The target is the acyl carrier protein of Burkholderia.

Target sequence: MTHTIDITETIHNTCRSVLGIPDLQSDEDFFERGVSSLTIVELQIQIEQLVQRQVPTSKLMAAPTVQGWSQVYREAAAS

Starting antibody Fv, numbered sequentially along each chain: VH: EVQLVESGGGLVKPGGSLKLSCAASGFTFSEYRLSWVRQSPEKRLEWVATIFPQGGAAYYPDSVKGRFTISRDNAKNTLYLQMSSLRSDDTAIYYCTRHGRRGSNMDYWGQGTILTVSS VL: DIVVTQSPKFMSTSAGDRVSITCKARQDIGNDLNWYQQKPGQSPKLLIYRASNRHTGVPDRFTGSGSGTDFTLTISSVQSEDVADYFCQQSYEFPYTFGAGTKLELK

Backbone model:
């Protein structure tokens, strides 16, 4: 069995745990669930420790969903 | 009522360019995630592009990345798809779609506009 | 890319029958699976979102079920207006992908 990190699953689980929203779906806008911009930055810090990559916060704010962030981090790895 | 009306399709030679438009009404346009989805002559559905609300991020599959650009004009309630370097396998019906507020489900679809890429 | 595999490709049935269409994802996608109906000559329409939620106006004879990798659309009593192509689509991550479709016909 491979131990390749699933970036989407990692971001999703971290978001549910850190945000305290256990029913958060991968396509839900964080701001529609009442998450503040400050909380988003705290979440970014924790995710980046787990996935060992860094992206500009502006890219995350432009696509504020688990699936949007998954793509942002996946593209960063590819470059 | 929610309406999405695509236009701008036509016949284009390989290597050509074309811009599709989608006029939207019946909802607060700037607040919605929007997409283009195409349907081949074989009836296969393929997601082509998504743009996030306001002036948010745009995403594409590898099949069109670098050749297609999704954009929106929130003042005109209009979604666009700029296509370049067109190929015969881009031939399809192109649908404008709106996503539900809380998901990636495409809850309204236009009637589509036809692109044919042929020599 | 997350491949979703739909079966059967074709289904011929009688009015009033119970039918099921399956969609299998190559990896766990939670409940991020949508179903669309496309009647002849029309654009696709949303039936079911997030595996099991009926979109507004969808009759309750349409039921979505499953999670993870295995999903099912069930029509409890097929009506003549249900003649259509049916597509599943995963919305777990980009790129969004569709199943190849199931054509439902009446005998």
């Amino acid at each position: 069995m491979t131990h390749t990190i699933d970036i989407t699953e990692t971001i999703h689980n971290t978001c549910r745990s850190v945000l305290g929203i256990p029913d958060l779906q991968s396509d839900e806008d964080f701001f529609e669930r009442g998450v503040s911009s400050l909380t988003i930055v705290e979440l970014q810090i924790q995710i980046e420790q787990l996935v060992q990559r860094q992206v500009p916060t502006s890219k995350l704010m432009a696509a504020p969903t688990v699936q949007g962030w998954s793509q942002v981090y996946r593209e960063a790895a590819a470059s | 009522e929610v309406q999405l009306v695509e236009s701008g399709g036509g016949l284009v030679k390989p290597g050509g360019s074309l811009k599709l438009s989608c006029a939207a009404s019946g909802f607060t346009f700037s607040e919605y995630r929007l997409s283009w989805v195409r349907q081949s002559p074989e009836k296969r559905l393929e997601w082509v592009a998504t743009i996030f609300p306001q002036g948010g991020a745009a995403y594409y599959p590898d099949s069109v990345k670098g050749r297609f650009t999704i954009s929106r004009d929130n003042a005109k309630n209009t979604l666009y798809l700029q296509m370049s370097s067109l190929r015969s396998d881009d031939t399809a019906i192109y649908y404008c779609t709106r996503h539900g507020r809380r998901g990636s489900n495409m809850d309204y679809w236009g009637q589509g506009t036809i692109l044919t890429v042929s020599s | 890319d997350i491949v979703v595999t739909q079966s059967p490709k074709f289904m011929s049935t009688s009015a009033g029958d119970r039918v099921s269409i399956t969609c299998k994802a190559r990896q766990d996608i939670g409940n991020d699976l949508n179903w669309y109906q496309q009647k002849p000559g029309q654009s696709p329409k949303l039936l079911i979102y997030r595996a099991s939620n009926r979109h507004t106006g969808v009759p309750d004879r349409f039921t979505g079920s499953g999670s993870g990798t295995d999903f099912t659309l069930t029509i409890s009593s097929v009506q003549s207006e249900d003649v259509a192509d049916y597509f599943c689509q995963q919305s777990y991550e980009f790129p969004y992908t569709f199943g190849a479709g199931t054509k439902l016909e009446l005998k």

The structures and binding effects here, however plausible, are computed rather than measured.

Give me a call on VH A57I with VL Y96F: keep, cut, or indifferent? Cut; predicted binding worsens. In the starting design, VH Ala57 lies against target Ala62, their backbones hydrogen bonded, while VL Tyr96 touches and hydrogen bonds to target Gln67. Isoleucine adds bulk at a close approach, and phenylalanine removes a hydroxyl. The variant cannot be placed reliably on the target, and either edit could be responsible.

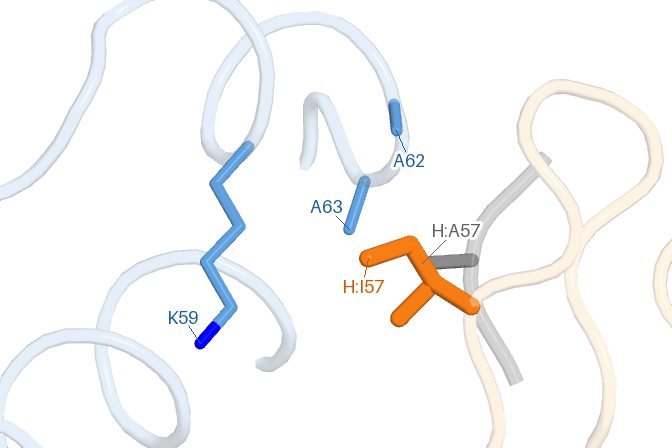
VH A57I beside target Lys59, Ala62 and Ala63, with the old side chain gray, the new one orange and the target's residues blue. The close-ups each come from a single predicted structure, whose polar contacts are dashed; some don't hold up in repeat predictions, and the text doesn't count them.

Say we engineer VH R102K and VL F94E into the binder. Gain, loss, or no real change? A predicted loss. VH Arg102 in CDR-H3 forms a salt bridge with target Glu28, and VL Phe94 in CDR-L3 rests on target Gln67 and Gln71. Lysine keeps the charge, whereas glutamate swaps a broad ring for an acid facing an already acidic protein. That seems the harsher change, but the binding geometry is too uncertain to tell.

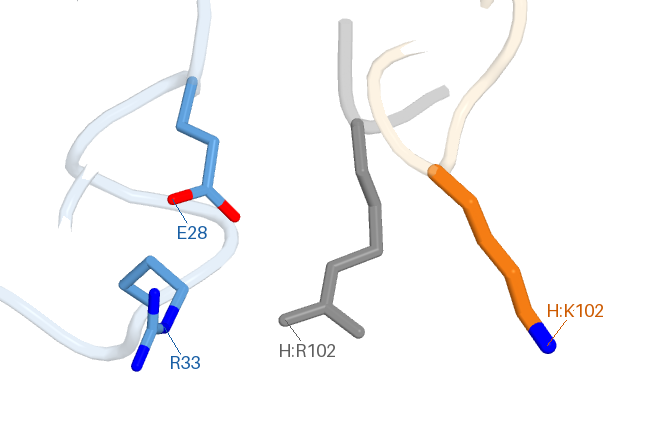
VH R102K, laid onto the earlier design's pose, with target Glu28 and Arg33.

What is the predicted consequence of VH A57V for target engagement? Probably weaker engagement. Again no dependable arrangement of the complex emerges, this time from a single edit. Valine, like isoleucine, branches right next to the backbone, so it may crowd the spot where this CDR-H2 position meets target Ala62.

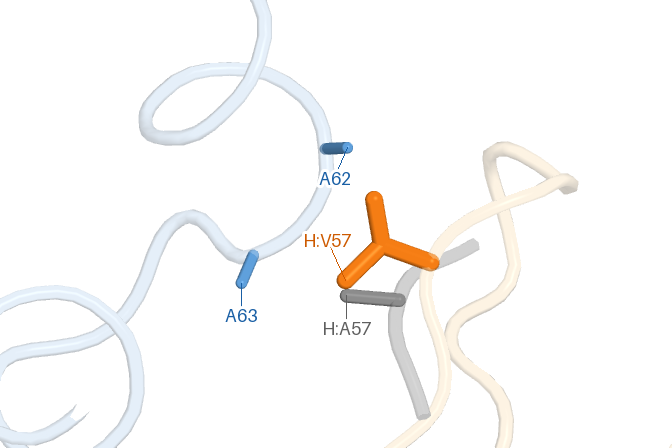
VH A57V with target Ala62 and Ala63.

What happens to affinity when VL F94P is introduced? Predicted affinity falls, and the starting design remains the running best. VL Phe94 covers target Gln67 and Gln71, and its backbone hydrogen bonds to target Arg74. Proline removes the aromatic surface and constrains the loop. Either could matter, though the model offers no trustworthy complex to inspect.

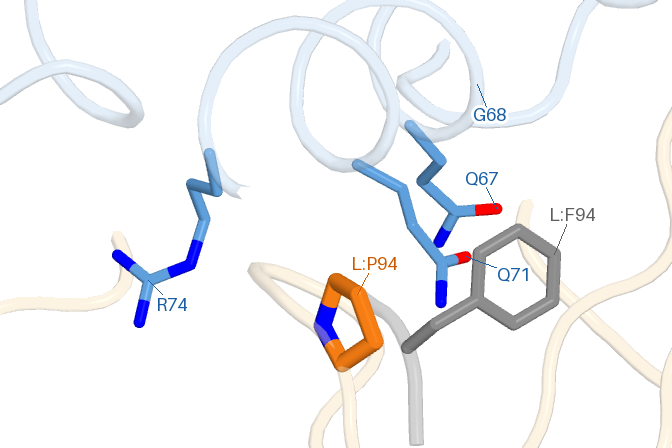
VL F94P with target Gln67, Gly68, Gln71 and Arg74.

Would the variant with VH Y59F and VL G30Y bind more weakly than the running best, or more strongly? Much more strongly, by prediction, and it becomes the running best. VH position 59 gives up its hydrogen bond to the backbone of target Gly68, but the ring stays on target Ala63 and Gln71 and now reaches Val72, a good match for a nonpolar side chain.

In CDR-L1, where glycine made no lasting contact, VL Tyr30 hydrogen bonds to target Glu9 and leans on His12. VL Tyr92 also gains a hydrogen bond to that histidine and contact with target Ser26. Both edits plausibly contribute.

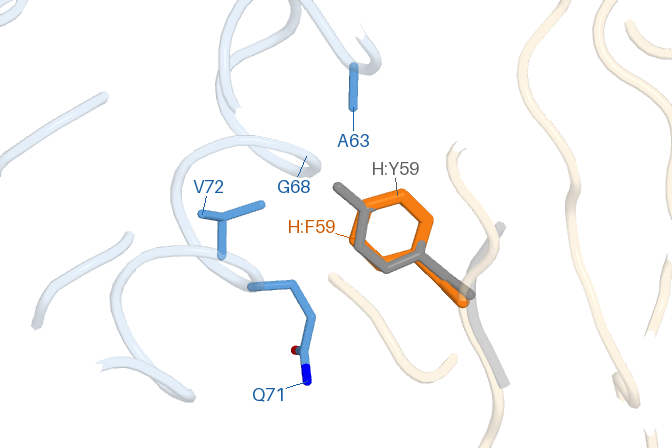
VH Y59F with target Ala63, Gly68, Gln71 and Val72.

How would VH G103R with VH N105Y change the interaction? It is predicted to strengthen it, and both edits are carried forward. VH Gly103 only grazed target Asp27, whereas arginine lies along Asp27 and Glu28 and forms salt bridges with both. Nearby pairings shift: VH Arg102 takes over target Glu32 from VH Arg101, and VL Arg50 lets go of target Asp27. VH position 105 has no consistent contact before or after, so the added charge on this acidic loop is the likelier cause, although it is not tested alone.

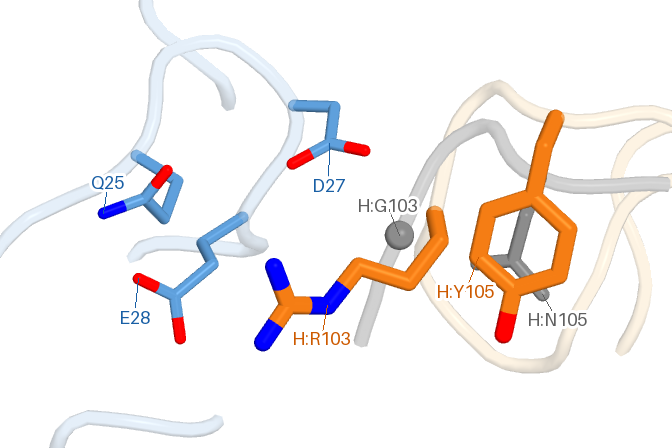
VH G103R and VH N105Y with target Gln25, Asp27 and Glu28.

What is the call on VL F94M: keep, cut, or indifferent? Indifferent; predicted binding is about flat, so phenylalanine stays. Methionine still lies against target Gln71 but no longer against Gln67, and VL Asp32 loses its hydrogen bond to target Ser26. A long, nonpolar side chain apparently does most of the ring's job.

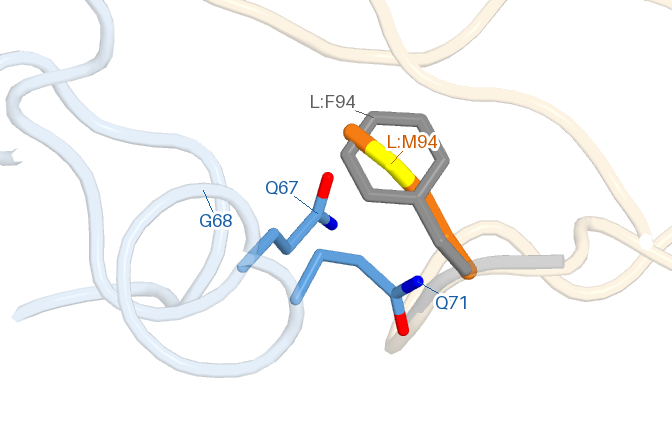
VL F94M with target Gln67, Gly68 and Gln71.

Say we put VH S104N into the binder. Gain, loss, or no real change? A large predicted loss. Asparagine preserves the serine's packing and backbone hydrogen bond with target Asp27, but drops the hydrogen bond to target Gln67. That is a modest difference for so steep a fall, and the contacts may not fully explain it. The larger amide perhaps fits poorly between these two target residues.

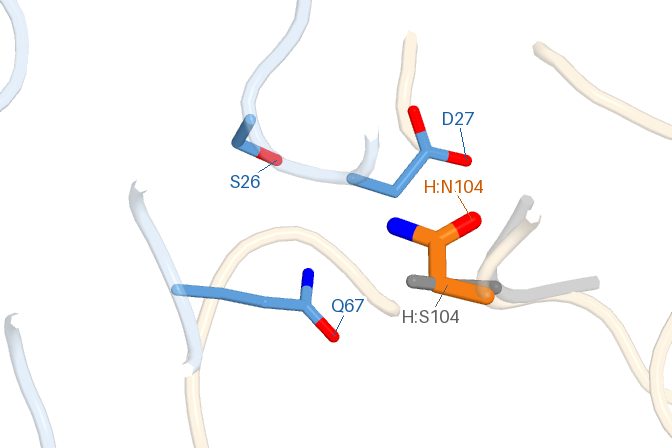
VH S104N with target Ser26, Asp27 and Gln67.

What does VL F94S do to target engagement? Engagement is probably much weaker. Serine makes hydrogen bonds to target Gln71 and Arg74, but the packing on Gln67 and Gln71 disappears, as does the salt bridge from VL Glu93 to target Arg74. Set beside methionine, this suggests that nonpolar bulk is worth more here than extra hydrogen bonds, which water could supply anyway.

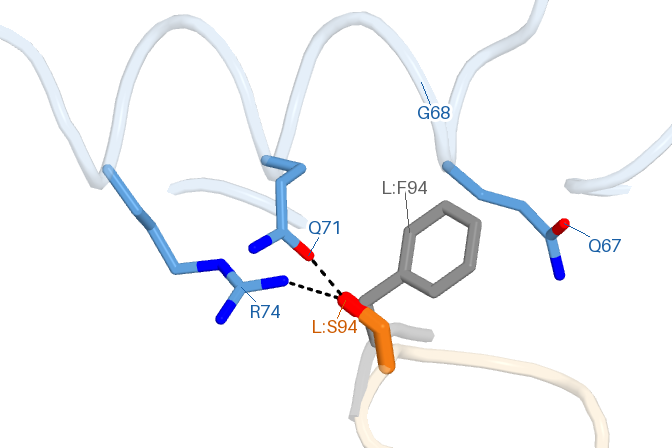
VL F94S with target Gln67, Gly68, Gln71 and Arg74.

What happens to affinity when VH F52W and VH F59Y are introduced together? Computed affinity falls sharply. Tryptophan touches target Ala63 just as phenylalanine did, so its extra size adds no partner. Tyrosine at VH position 59 keeps target Ala63, Gly68 and Gln71 but loses Val72. An oversized ring at one site or a hydroxyl beside nonpolar surface at the other could be the cause.

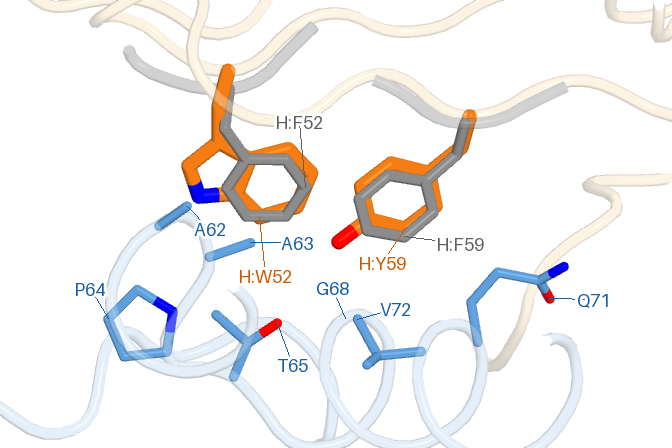
VH F59Y and VH F52W with target Ala62, Ala63, Pro64, Thr65, Gly68, Gln71 and Val72.

Would VH R103L with VH S104G bind more weakly than the running best, or more strongly? Far more weakly, the prediction says. Leucine still touches target Glu28 but cannot form arginine's salt bridges with Asp27 and Glu28. Glycine retains only the backbone hydrogen bond to target Asp27, losing the packing there and the bond to Gln67. VH Arg102 also loses its salt bridge with target Glu32. Together the edits seem to strip CDR-H3 of much of its polar grip.

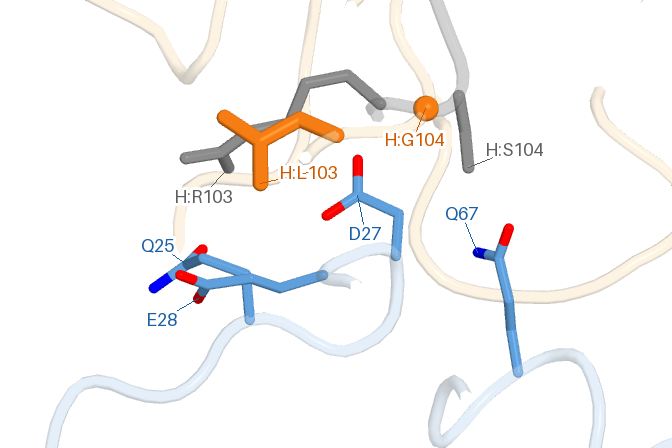
VH R103L and VH S104G with target Gln25, Asp27, Glu28 and Gln67.

How would VH R102V with VL F94A change the interaction? It is expected to weaken it greatly, and no credible docking arrangement results. Valine cannot reproduce the salt bridge from VH Arg102 to target Glu32, and alanine is probably too short to cover target Gln67 and Gln71. The latter fits the serine result at VL position 94, but the two losses cannot be separated.

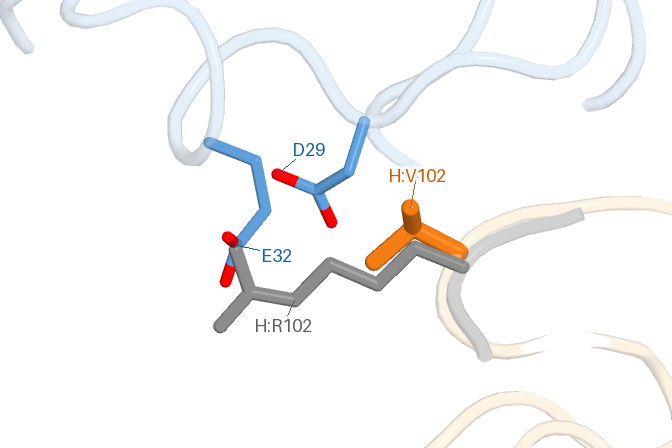
VH R102V with target Asp29 and Glu32.

Keep, cut, or indifferent on VH F52S with VL Y92Q? Cut; predicted binding worsens greatly. VH Phe52 sat on target Ala63, while serine merely brushes Ala62. VL Tyr92 lay across target Thr8, His12 and Ser26 and hydrogen bonded to Glu9 and His12. Glutamine keeps the backbone bonds to target Ser26 and Gln67 and adds a bond to Ser26, but loses the rest. Removing two rings probably leaves too little surface in contact.

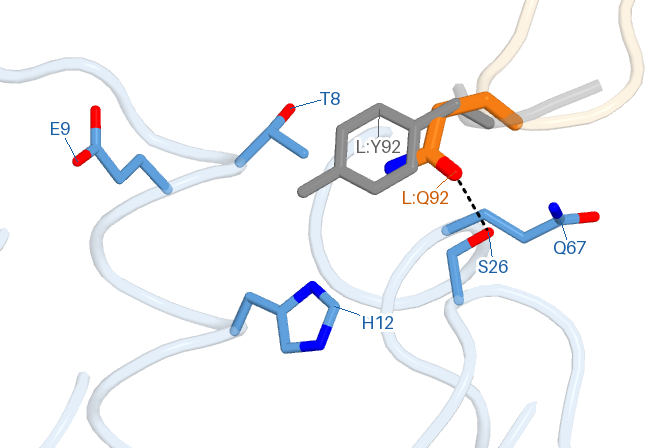
VL Y92Q with target Thr8, Glu9, His12, Ser26 and Gln67.

Say we engineer VH P53Y into the binder. Gain, loss, or no real change? A predicted gain, making this the running best. Proline had no regular partner, whereas tyrosine reaches out from CDR-H2 to hydrogen bond with target Asp29. VH Phe52 now also meets target Pro64, VH Arg102 settles against target Asp29, and VH Arg101 regains its salt bridge with target Glu32. The benefit may come both from the new bond and from better seating of the neighbouring residues.

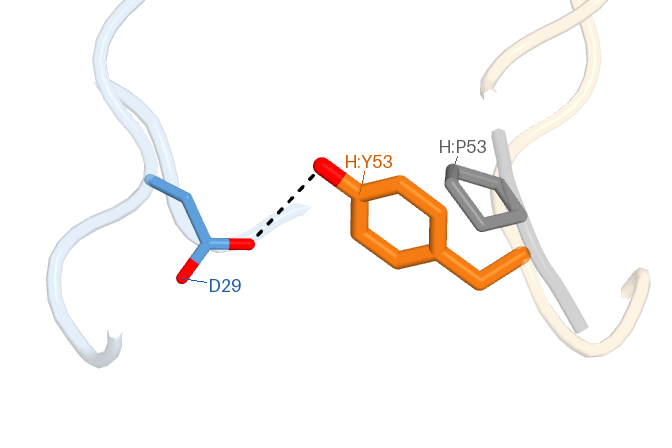
VH P53Y with target Asp29.

What is the predicted consequence of VH F59L with VL Y30S? Probably much weaker engagement. Leucine holds only target Gln71, giving up the phenylalanine's contacts with Ala63, Gly68 and Val72. Serine abandons target Glu9 and His12 and just skims Gln25, while VL Tyr92 loses its hydrogen bond to target His12. Both side chains appear too small to span their patches, though their shares of the loss are unknown.

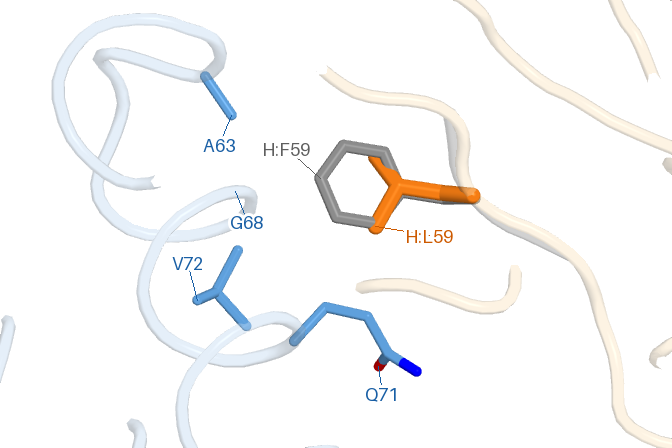
VH F59L with target Ala63, Gly68, Gln71 and Val72.

What happens to affinity with VH F52Y and VL Y96F? Predicted affinity holds roughly steady, and neither edit is carried forward. VH Tyr52 stays on target Ala63, Pro64 and Thr65, losing Ala62 but adding a hydrogen bond to Thr65. VL Phe96 still rests on target Gln67 without hydrogen bonding to it, and VH Ser104 picks up a bond to that glutamine. Both edits may be harmless, or their effects may cancel.

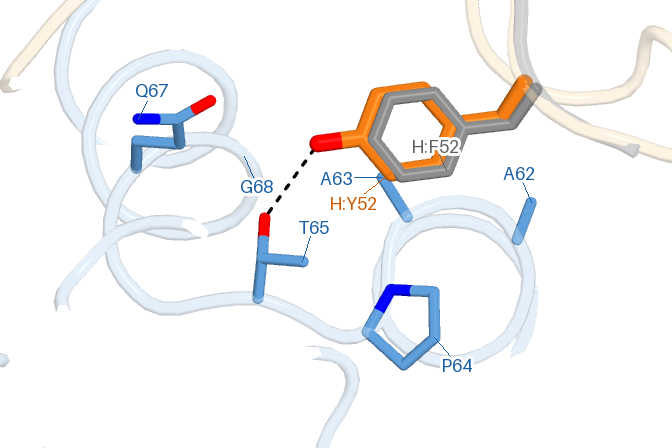
VH F52Y with target Ala62, Ala63, Pro64, Thr65, Gln67 and Gly68.

Would VH F52W with VL Y30R bind more weakly than the running best, or more strongly? Much more weakly, in the model. Tryptophan keeps target Ala63 and Thr65 but loses Ala62 and Pro64, and VH Tyr53 loses its hydrogen bond to target Asp29. VL Arg30 forms a salt bridge with target Glu9 and hydrogen bonds to His12, yet also approaches the like-charged Arg16. Both variants containing VH Trp52 fare badly, which casts suspicion on it, but each carries another edit.

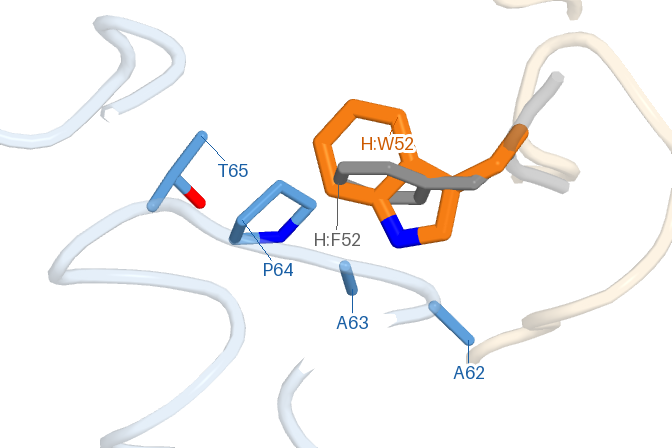
VH F52W with target Ala62, Ala63, Pro64 and Thr65.

The best design overall carries VH P53Y, Y59F, G103R and N105Y with VL G30Y. It has a confidently modelled interface and is predicted to bind far better than the start.

Its sequence is: VH: EVQLVESGGGLVKPGGSLKLSCAASGFTFSEYRLSWVRQSPEKRLEWVATIFYQGGAAFYPDSVKGRFTISRDNAKNTLYLQMSSLRSDDTAIYYCTRHGRRRSYMDYWGQGTILTVSS VL: DIVVTQSPKFMSTSAGDRVSITCKARQDIYNDLNWYQQKPGQSPKLLIYRASNRHTGVPDRFTGSGSGTDFTLTISSVQSEDVADYFCQQSYEFPYTFGAGTKLELK

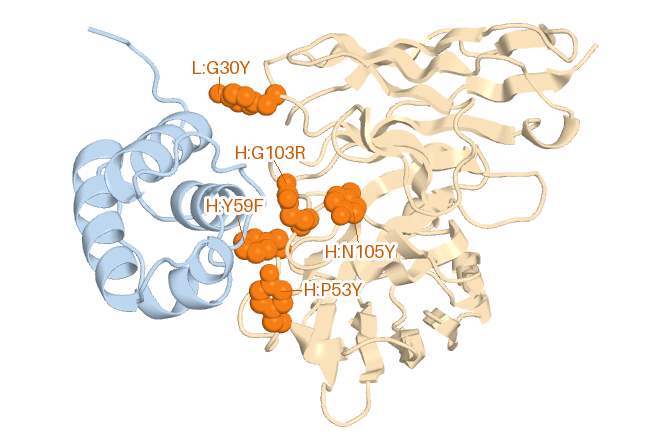
The whole final complex, with the target pale blue, the binder pale orange and side chains that differ from the start as orange spheres.

What does this target want from a binder? The predictions favor positive charge and hydrogen bond donors against its acidic stretch of Asp27, Glu28, Asp29 and Glu32, supplied by arginines at VH 101 to 103, tyrosine at VH 53 and a compact serine at VH 104. They favor broad side chains over target residues 62 to 72: phenylalanine at VH 59, phenylalanine or perhaps tyrosine at VH 52, and phenylalanine or methionine at VL 94. Tyrosines at VL 30 and 92 suit target Glu9 and His12, offering packing and hydrogen bonds together.

The predictions argue against branched side chains in place of VH Ala57, asparagine at VH 104, and serine or proline at VL 94. With less certainty, since those edits come in pairs, they also discourage tryptophan at VH 52, removing charge from CDR-H3, and exchanging the rings at VH 52 and 59 or VL 30 and 92 for nonaromatic side chains.